# A minibinder against profilin from Lichtheimiaceae

Target, the actin-binding protein profilin: MSWQQYVDENLIGTGNVSQAGIFGLKDGSPWATSPSFEVKSSDIKKIIAGFHDQGISLHMSGIHVAGVMYSVIKADNLSIYGKKGTSGVCIAKTEQCLVIGVYKEGIEIGNCAKTVEQMADFLRQKNY

Starting binder, 63 residues: QVFFRLRQMSRSQRRQLFAAFRRLVRQLEAEGNDTMARKLRRALRQESLEELMELYEDYKESQ

In silico complex, binder last:
């Protein structure tokens, strides 16, 4: 199964994630993204840095993803969640990549988070 | 810029930021940076986000 199939089927296809992508930790480059989900590599690098400082930098700057700024609501060494109104972002870190899922009005944060975290767990089991 | 951002935070966001600094202290202790960890612990006891952010900038510059 390709990286694009993981995004299209296991993230978007669940109905629990409105936009999604998987990004490499080394340089922040996209491995796969859903249609029109364009995240600057500079923003990915700032998210990666936030995993190294317990999210402190992201609390101050916000989490910027695809032109939207989210306020941090949870951050630890494996996961960072952000919220903006009825929308939000769930980010899980593996050894090699970030799994990012955005939910919008009509989708519960818990369902988006579960979907993102399950993909990250699967990738960790595959040594990614 | 820090002062302005801190004033905009909700109570919940402030609690999360304090929790993040508590985790940073544990990280610093595991890395052997006891001096910075002790400074952060003092600022945490004083509940001073302003002092915590000043210490964070010092930590960030030393990285």
């Amino acid at each position: 199964m390709s990286w694009q199939q993981y995004v299209d089927e296991n993230l978007i296809g669940t109905g629990n994630v409105s936009q999604a992508g998987i990004f490499g930790l080394k340089d922040g480059s996209p491995w796969a993204t859903s249609p029109s989900f364009e995240v600057k590599s500079s923003d990915i690098k700032k998210i990666i840095a936030g995993f190294h400082d317990q999210g402190i930098s992201l609390h101050m700057s916000g989490i910027h993803v695809a032109g939207v700024m989210y306020s941090v609501i949870k951050a630890d060494n494996l996961s960072i969640y952000g919220k903006k109104g009825t929308s939000g972002v769930c980010i899980a870190k593996t050894e090699q990549c970030l799994v990012i899922g955005v939910y919008k009005e009509g989708i519960e944060i818990g369902n988006c988070a579960k979907t993102v975290e399950q993909m990250a767990d699967f990738l960790r089991q595959k040594n990614y | 810029q820090v002062f302005f951002r801190l004033r905009q935070m909700s109570r919940s966001q402030r609690r999360q930021l304090f929790a993040a600094f508590r985790r940073l202290v544990r990280q610093l202790e595991a890395e052997g940076n006891d001096t910075m960890a002790r400074k952060l612990r003092r600022a945490l006891r004083q509940e001073s986000l302003e002092e915590l952010m000043e210490l964070y900038e010092d930590y960030k510059e030393s990285q």

The site on profilin comprises helical residues His52, Asp53, Ile56, Ser57, His59 and Met60, loop residues Gln54, Gly55 and Asp76, and strand residues Ser71, Ile73, Lys74 and Ala75. The binder faces it with helices 1, 2 and 4. All structures and binding effects here are model predictions, so experiments might show otherwise.

Each trial mutates the best design so far, the incumbent. Mutated residues are always the binder's.

## Helix 2 and the surface around profilin's Ile56

Trial 1 changes Leu24 to Tyr in helix 2, and the modelled interface improves. Leucine touches only profilin's Ile56, whereas tyrosine also lies against Asp53 and Gln54. A broad ring with a polar tip plausibly suits this mixed surface. Tyr24 enters the incumbent.

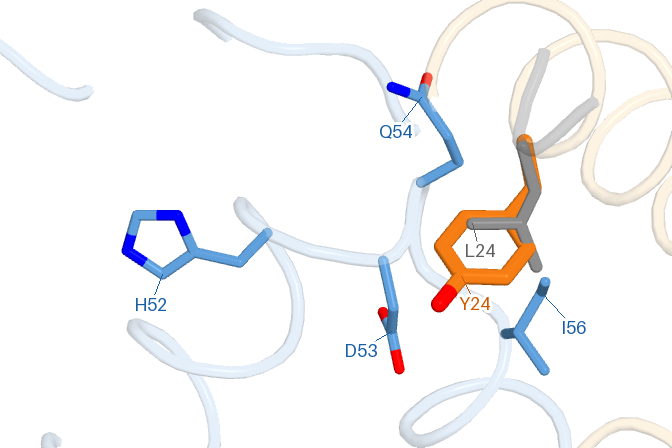
Leu24 to Tyr beside His52, Asp53, Gln54 and Ile56, with the old side chain gray, the new one orange and target residues blue. The close-ups each come from a single predicted structure, whose polar contacts are dashed; a bond that most other predictions lack is treated as absent in the text.

Trial 2 combines Arg14 to Lys with Gln16 to Ser, and the ranking holds about level. Neither residue at 14 keeps contact with profilin. Position 16 trades packing against the target's Ile73 for packing and a hydrogen bond with His59. The incumbent stays.

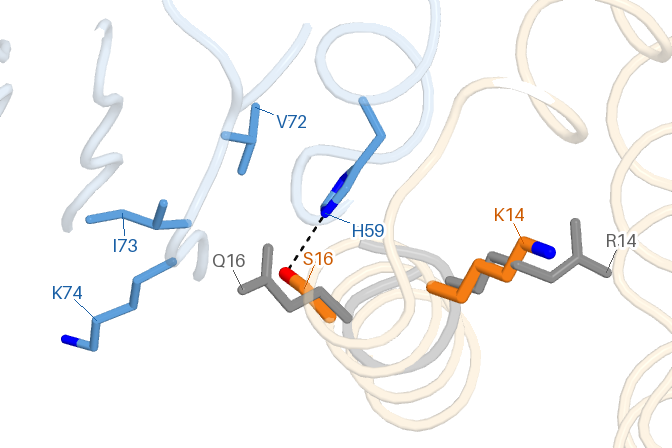
Gln16 to Ser and Arg14 to Lys, with profilin's His59, Val72, Ile73 and Lys74.

In trial 3, Tyr24 to Ser with Met53 to Gln in helix 4 ranks far lower. The variant cannot be placed reliably, so its contacts are unknown. Both original side chains cover profilin's Ile56, and polar replacements probably cover it poorly.

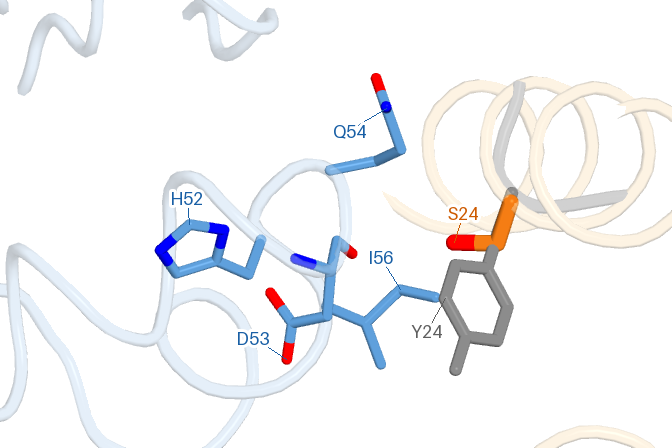
Tyr24 to Ser, laid onto the earlier pose, near profilin's His52, Asp53, Gln54 and Ile56.

Trial 4 makes Gln16 to Ser alone, leaving predicted binding essentially unchanged. The serine again exchanges profilin's Ile73 for His59, apparently an even trade, and is not kept.

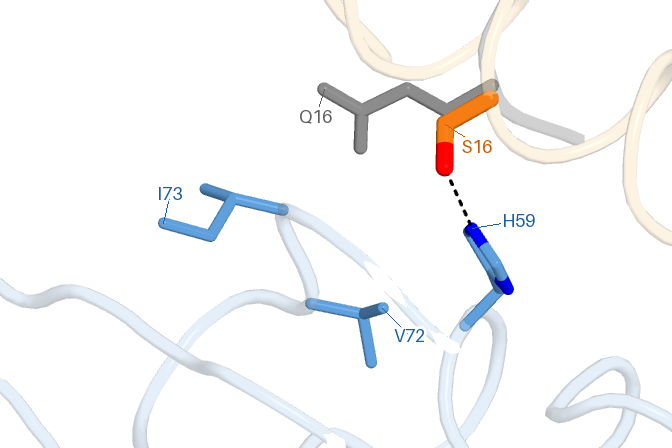
Gln16 to Ser with profilin's His59, Val72 and Ile73.

Trial 5 pairs Arg14 to Lys with Ala20 to Ser and is predicted to boost binding. Alanine only grazes profilin's Gln54, Ile56 and His59, while serine hydrogen-bonds to His59 and the Gln54 backbone. The binder's Arg23 gains contact with Asp76 but loses a bond to the Gln54 backbone, and its Leu6 and Met9 lose their packing. Since Lys14 makes no lasting contact, the serine is the likelier cause, though it is not tested alone. Both mutations carry forward.

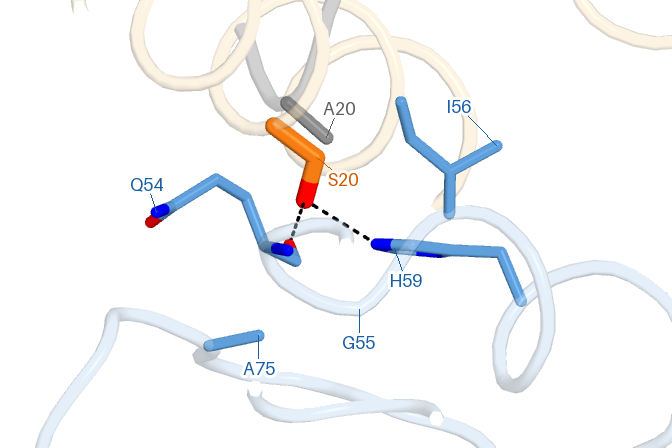
Ala20 to Ser among profilin's Gln54, Gly55, Ile56, His59 and Ala75.

## The flanking helices and the polar rim

Trial 6, Arg5 to Phe in helix 1 with Tyr56 to Lys in helix 4, ranks lower. Phenylalanine rests against profilin's His59 and Met60 but cannot make arginine's hydrogen bond to the His59 backbone. Lysine keeps tyrosine's packing against the target's Asp53 and Ile56, replacing the hydrogen bond to Asp53 with a salt bridge. Either mutation could be responsible.

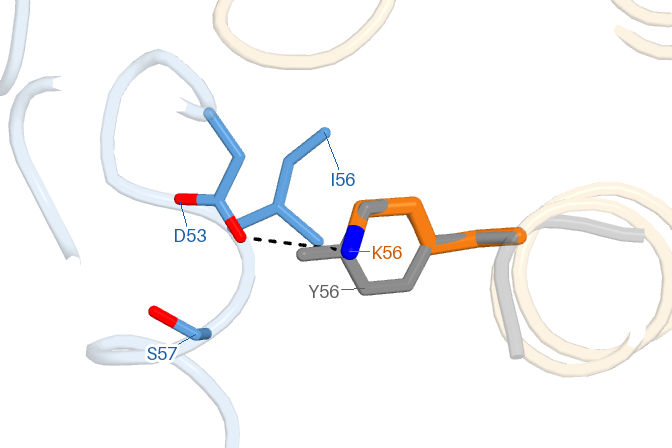
Tyr56 to Lys beside profilin's Asp53, Ile56 and Ser57.

With Arg5 to Val and Gln27 to Met in trial 7, the modelled interface deteriorates. Valine still touches profilin's Met60 but loses the bond to the His59 backbone. Methionine, in helix 2, only brushes the target where glutamine hydrogen-bonds to Gln54 and the His52 backbone. The lost polar contacts are a reasonable explanation.

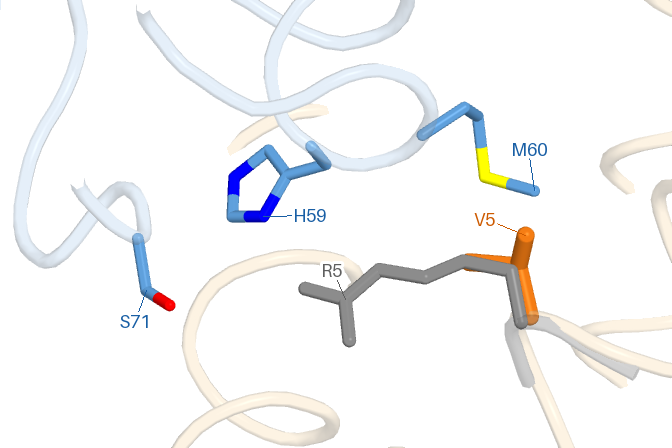
Arg5 to Val near profilin's His59, Met60 and Ser71.

## The middle of helix 2

Trial 8 makes Leu17 to Ala and Phe21 to Tyr, a pair predicted to destabilize the complex. Alanine retains leucine's contact with profilin's His59 but no longer reaches Ile56. Tyrosine meets Ile56 as phenylalanine does, while the binder's Met53 loses it. The target's isoleucine seems less well enclosed.

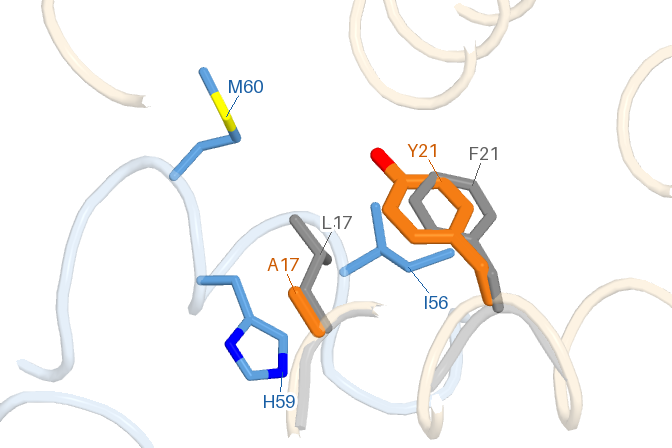
Leu17 to Ala and Phe21 to Tyr, with profilin's Ile56, His59 and Met60.

Trial 9, Leu17 to Tyr with Phe21 to Ile, is predicted to bind far worse. Position 21 still touches profilin's Ile56, but position 17 and the binder's Met53 again do not. Helix 1 also rearranges its contacts: Val2 and Leu6 meet the target's Met60, while Arg5 leaves it for Ser61 and loses its backbone hydrogen bond. Shape probably matters here as well as bulk.

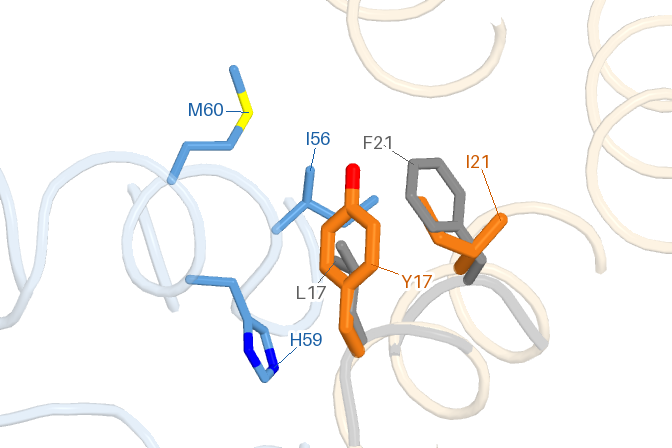
Leu17 to Tyr and Phe21 to Ile, with profilin's Ile56, His59 and Met60.

Ala19 to Glu, in trial 10, makes no real difference to the ranking. Neither side chain engages profilin, so the new charge presumably sits in solvent. The incumbent keeps alanine.

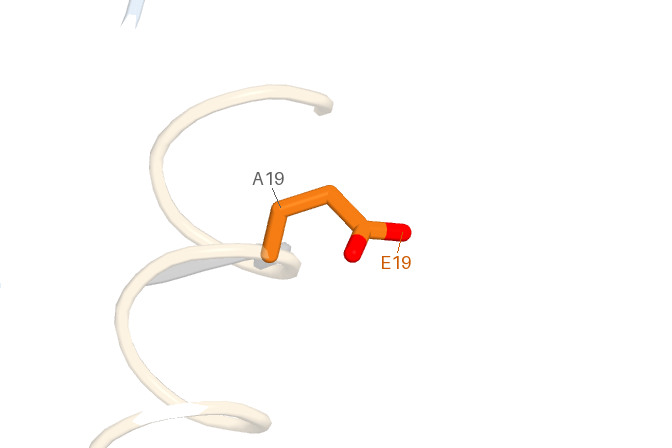
Ala19 to Glu, with no target residue close enough to draw.

## Around profilin's Asp53, Ile56 and His59

Trial 11 joins Arg5 to Gly with Tyr56 to Lys and is predicted to diminish binding. Glycine gives up arginine's contacts with profilin's His59 and Met60, and may also loosen helix 1. Lysine again forms a salt bridge with Asp53, but without a trial of lysine alone its own effect is unknown.

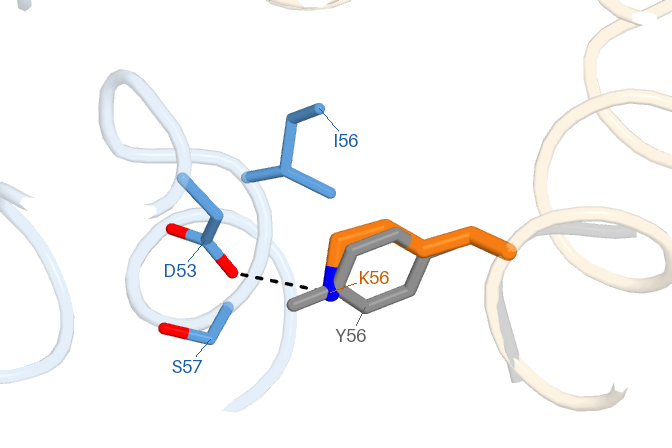
Tyr56 to Lys with profilin's Asp53, Ile56 and Ser57.

In trial 12, Phe21 to Tyr with Tyr24 to Asn ranks far lower, and no trustworthy binding mode emerges. Both original rings lie against profilin's Ile56. As in trial 3, a small polar residue at 24 is a suspect, though the second mutation clouds the comparison.

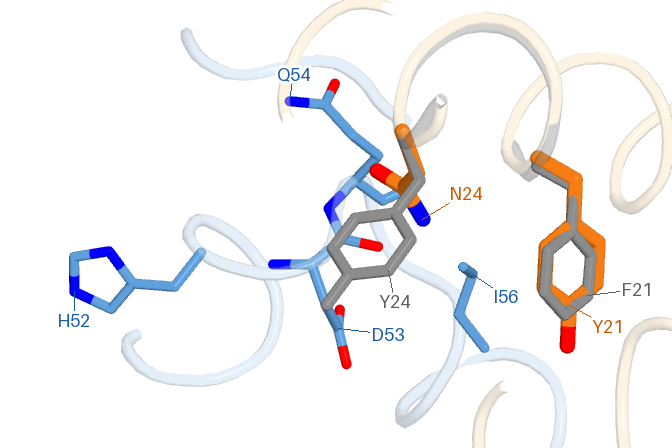
Tyr24 to Asn and Phe21 to Tyr, laid onto the earlier pose, near profilin's His52, Asp53, Gln54 and Ile56.

Trial 13 changes Gln13 to Ile in helix 2, and the design is predicted to bind worse. Glutamine skims profilin's His59 and Ser71, whereas isoleucine settles against Ile73. The binder's Ser20 and Arg23 gain contacts with Gln54, but Ser20 loses its hydrogen bond to His59, which may outweigh the gains.

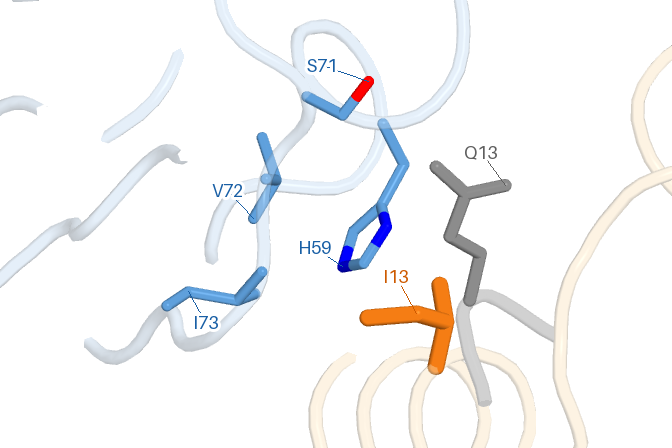
Gln13 to Ile near profilin's His59, Ser71, Val72 and Ile73.

Tyr56 to Asn, in trial 14, is predicted to destabilize the complex greatly. The binder adopts a different pose, with asparagine hydrogen-bonded to the backbone of profilin's Met60. Tyrosine's ring against Ile56 and its bond to Asp53 probably help fix the original orientation.

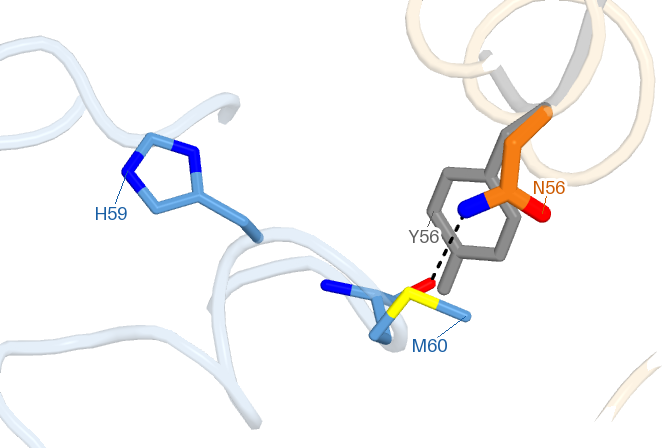
Tyr56 to Asn, with the old binder laid onto the new pose, beside profilin's His59 and Met60.

## The contacts with profilin's Met60

Trial 15, Leu6 to Ile in helix 1, ranks about level with the incumbent and is not adopted. Leucine only grazes profilin's Met60 and isoleucine makes no lasting contact, so there seems little to lose.

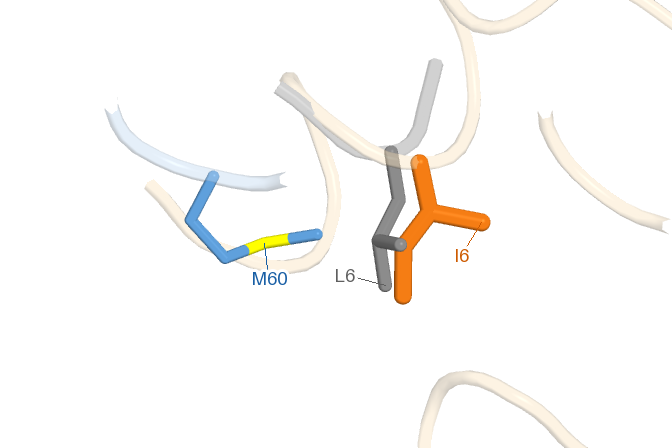
Leu6 to Ile near profilin's Met60.

When trial 16 changes Met53 to Ala, the modelled interface deteriorates. Methionine spans profilin's Ile56 and Met60, while alanine scarcely reaches Met60. New contacts from the binder's Arg5, Met9 and Ser20 apparently cannot replace that hydrophobic bridge.

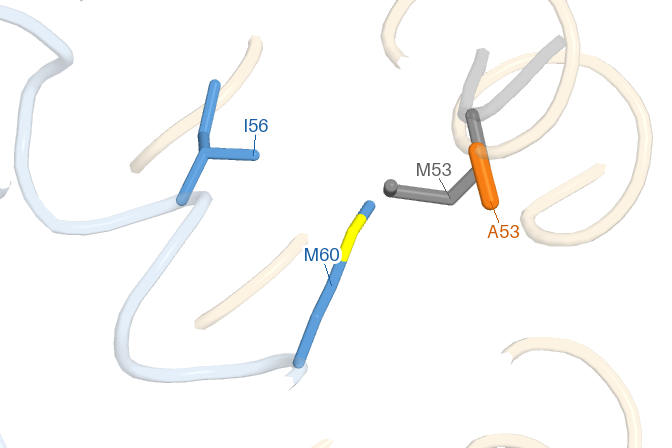
Met53 to Ala with profilin's Ile56 and Met60.

## Around profilin's Gln54

Trial 17, Tyr24 to Ala, ranks far lower. The ring's packing against profilin's Asp53, Gln54 and Ile56 shrinks to a faint touch on the latter two. The binder's Ser20 gains packing against Gln54, but Gln27 loses its bond to the His52 backbone. This single mutation supports the inference from trials 3 and 12 that position 24 needs bulk.

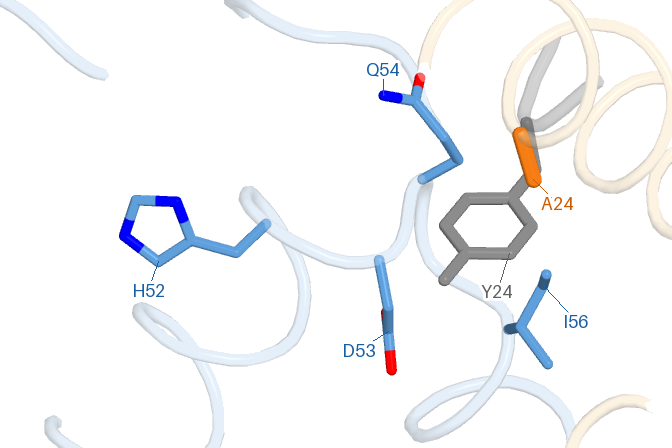
Tyr24 to Ala beside profilin's His52, Asp53, Gln54 and Ile56.

Trial 18 combines Phe21 to Thr with Tyr56 to His and is predicted to diminish binding sharply. Threonine still touches profilin's Ile56. Histidine keeps the hydrogen bond to Asp53 and the contact with Ile56, but trades packing against Asp53 for Ser57 and Met60. The binder's Met53 loses Ile56. Two smaller, more polar side chains may bury that residue less well.

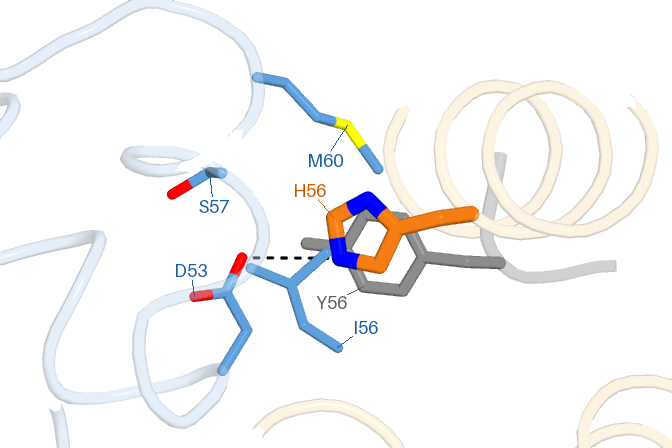
Tyr56 to His with profilin's Asp53, Ile56, Ser57 and Met60.

Arg23 to His, in trial 19, is predicted to bind worse. Both side chains lie against profilin's Gln54 and Asp76, but only arginine hydrogen-bonds to the Ala75 backbone. Its reach, and perhaps its positive charge near Asp76, seem to suit this edge.

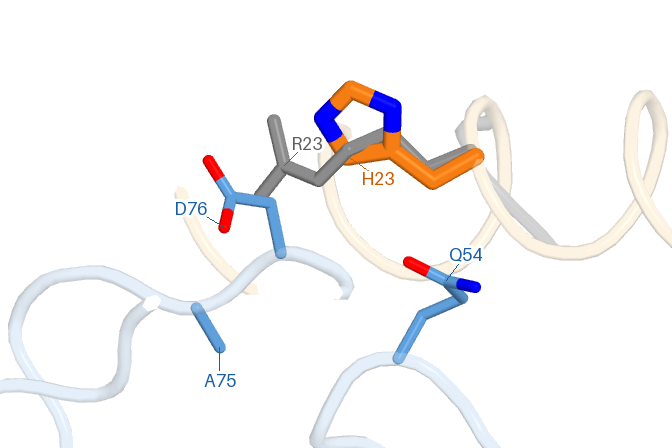
Arg23 to His near profilin's Gln54, Ala75 and Asp76.

## The complex as a whole

The best design comes from trial 5 and carries Arg14 to Lys, Ala20 to Ser and Leu24 to Tyr. It ranks far higher than the starting binder, and its interface is predicted with confidence.

Final binder: QVFFRLRQMSRSQKRQLFASFRRYVRQLEAEGNDTMARKLRRALRQESLEELMELYEDYKESQ

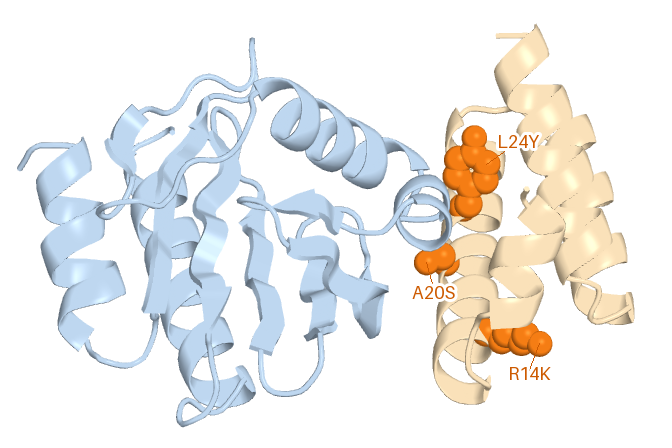
The final complex, with profilin pale blue, the binder pale orange and side chains that differ from the start as orange spheres.

The predictions favor enclosing profilin's Ile56 with large hydrophobic side chains: the binder's Leu17, Phe21, Tyr24, Met53 and Tyr56. Single mutations support tyrosine at 24 and 56, where the rings also meet the target's Asp53, and methionine at 53, which extends to Met60. The evidence for 17 and 21 comes only from paired mutations.

Around this core, the predictions favor hydrogen bonding, often to profilin's backbone. The binder's Arg23 reaches Ala75 and, on less direct evidence, Ser20 serves Gln54 and His59, Arg5 serves His59, and Gln27 serves His52 and Gln54. Binder positions 6, 14, 16 and 19 appear to tolerate the substitutions tried. The changes to avoid are shrinking the side chains around the target's Ile56 and trading the surrounding hydrogen bonds for hydrophobic contact.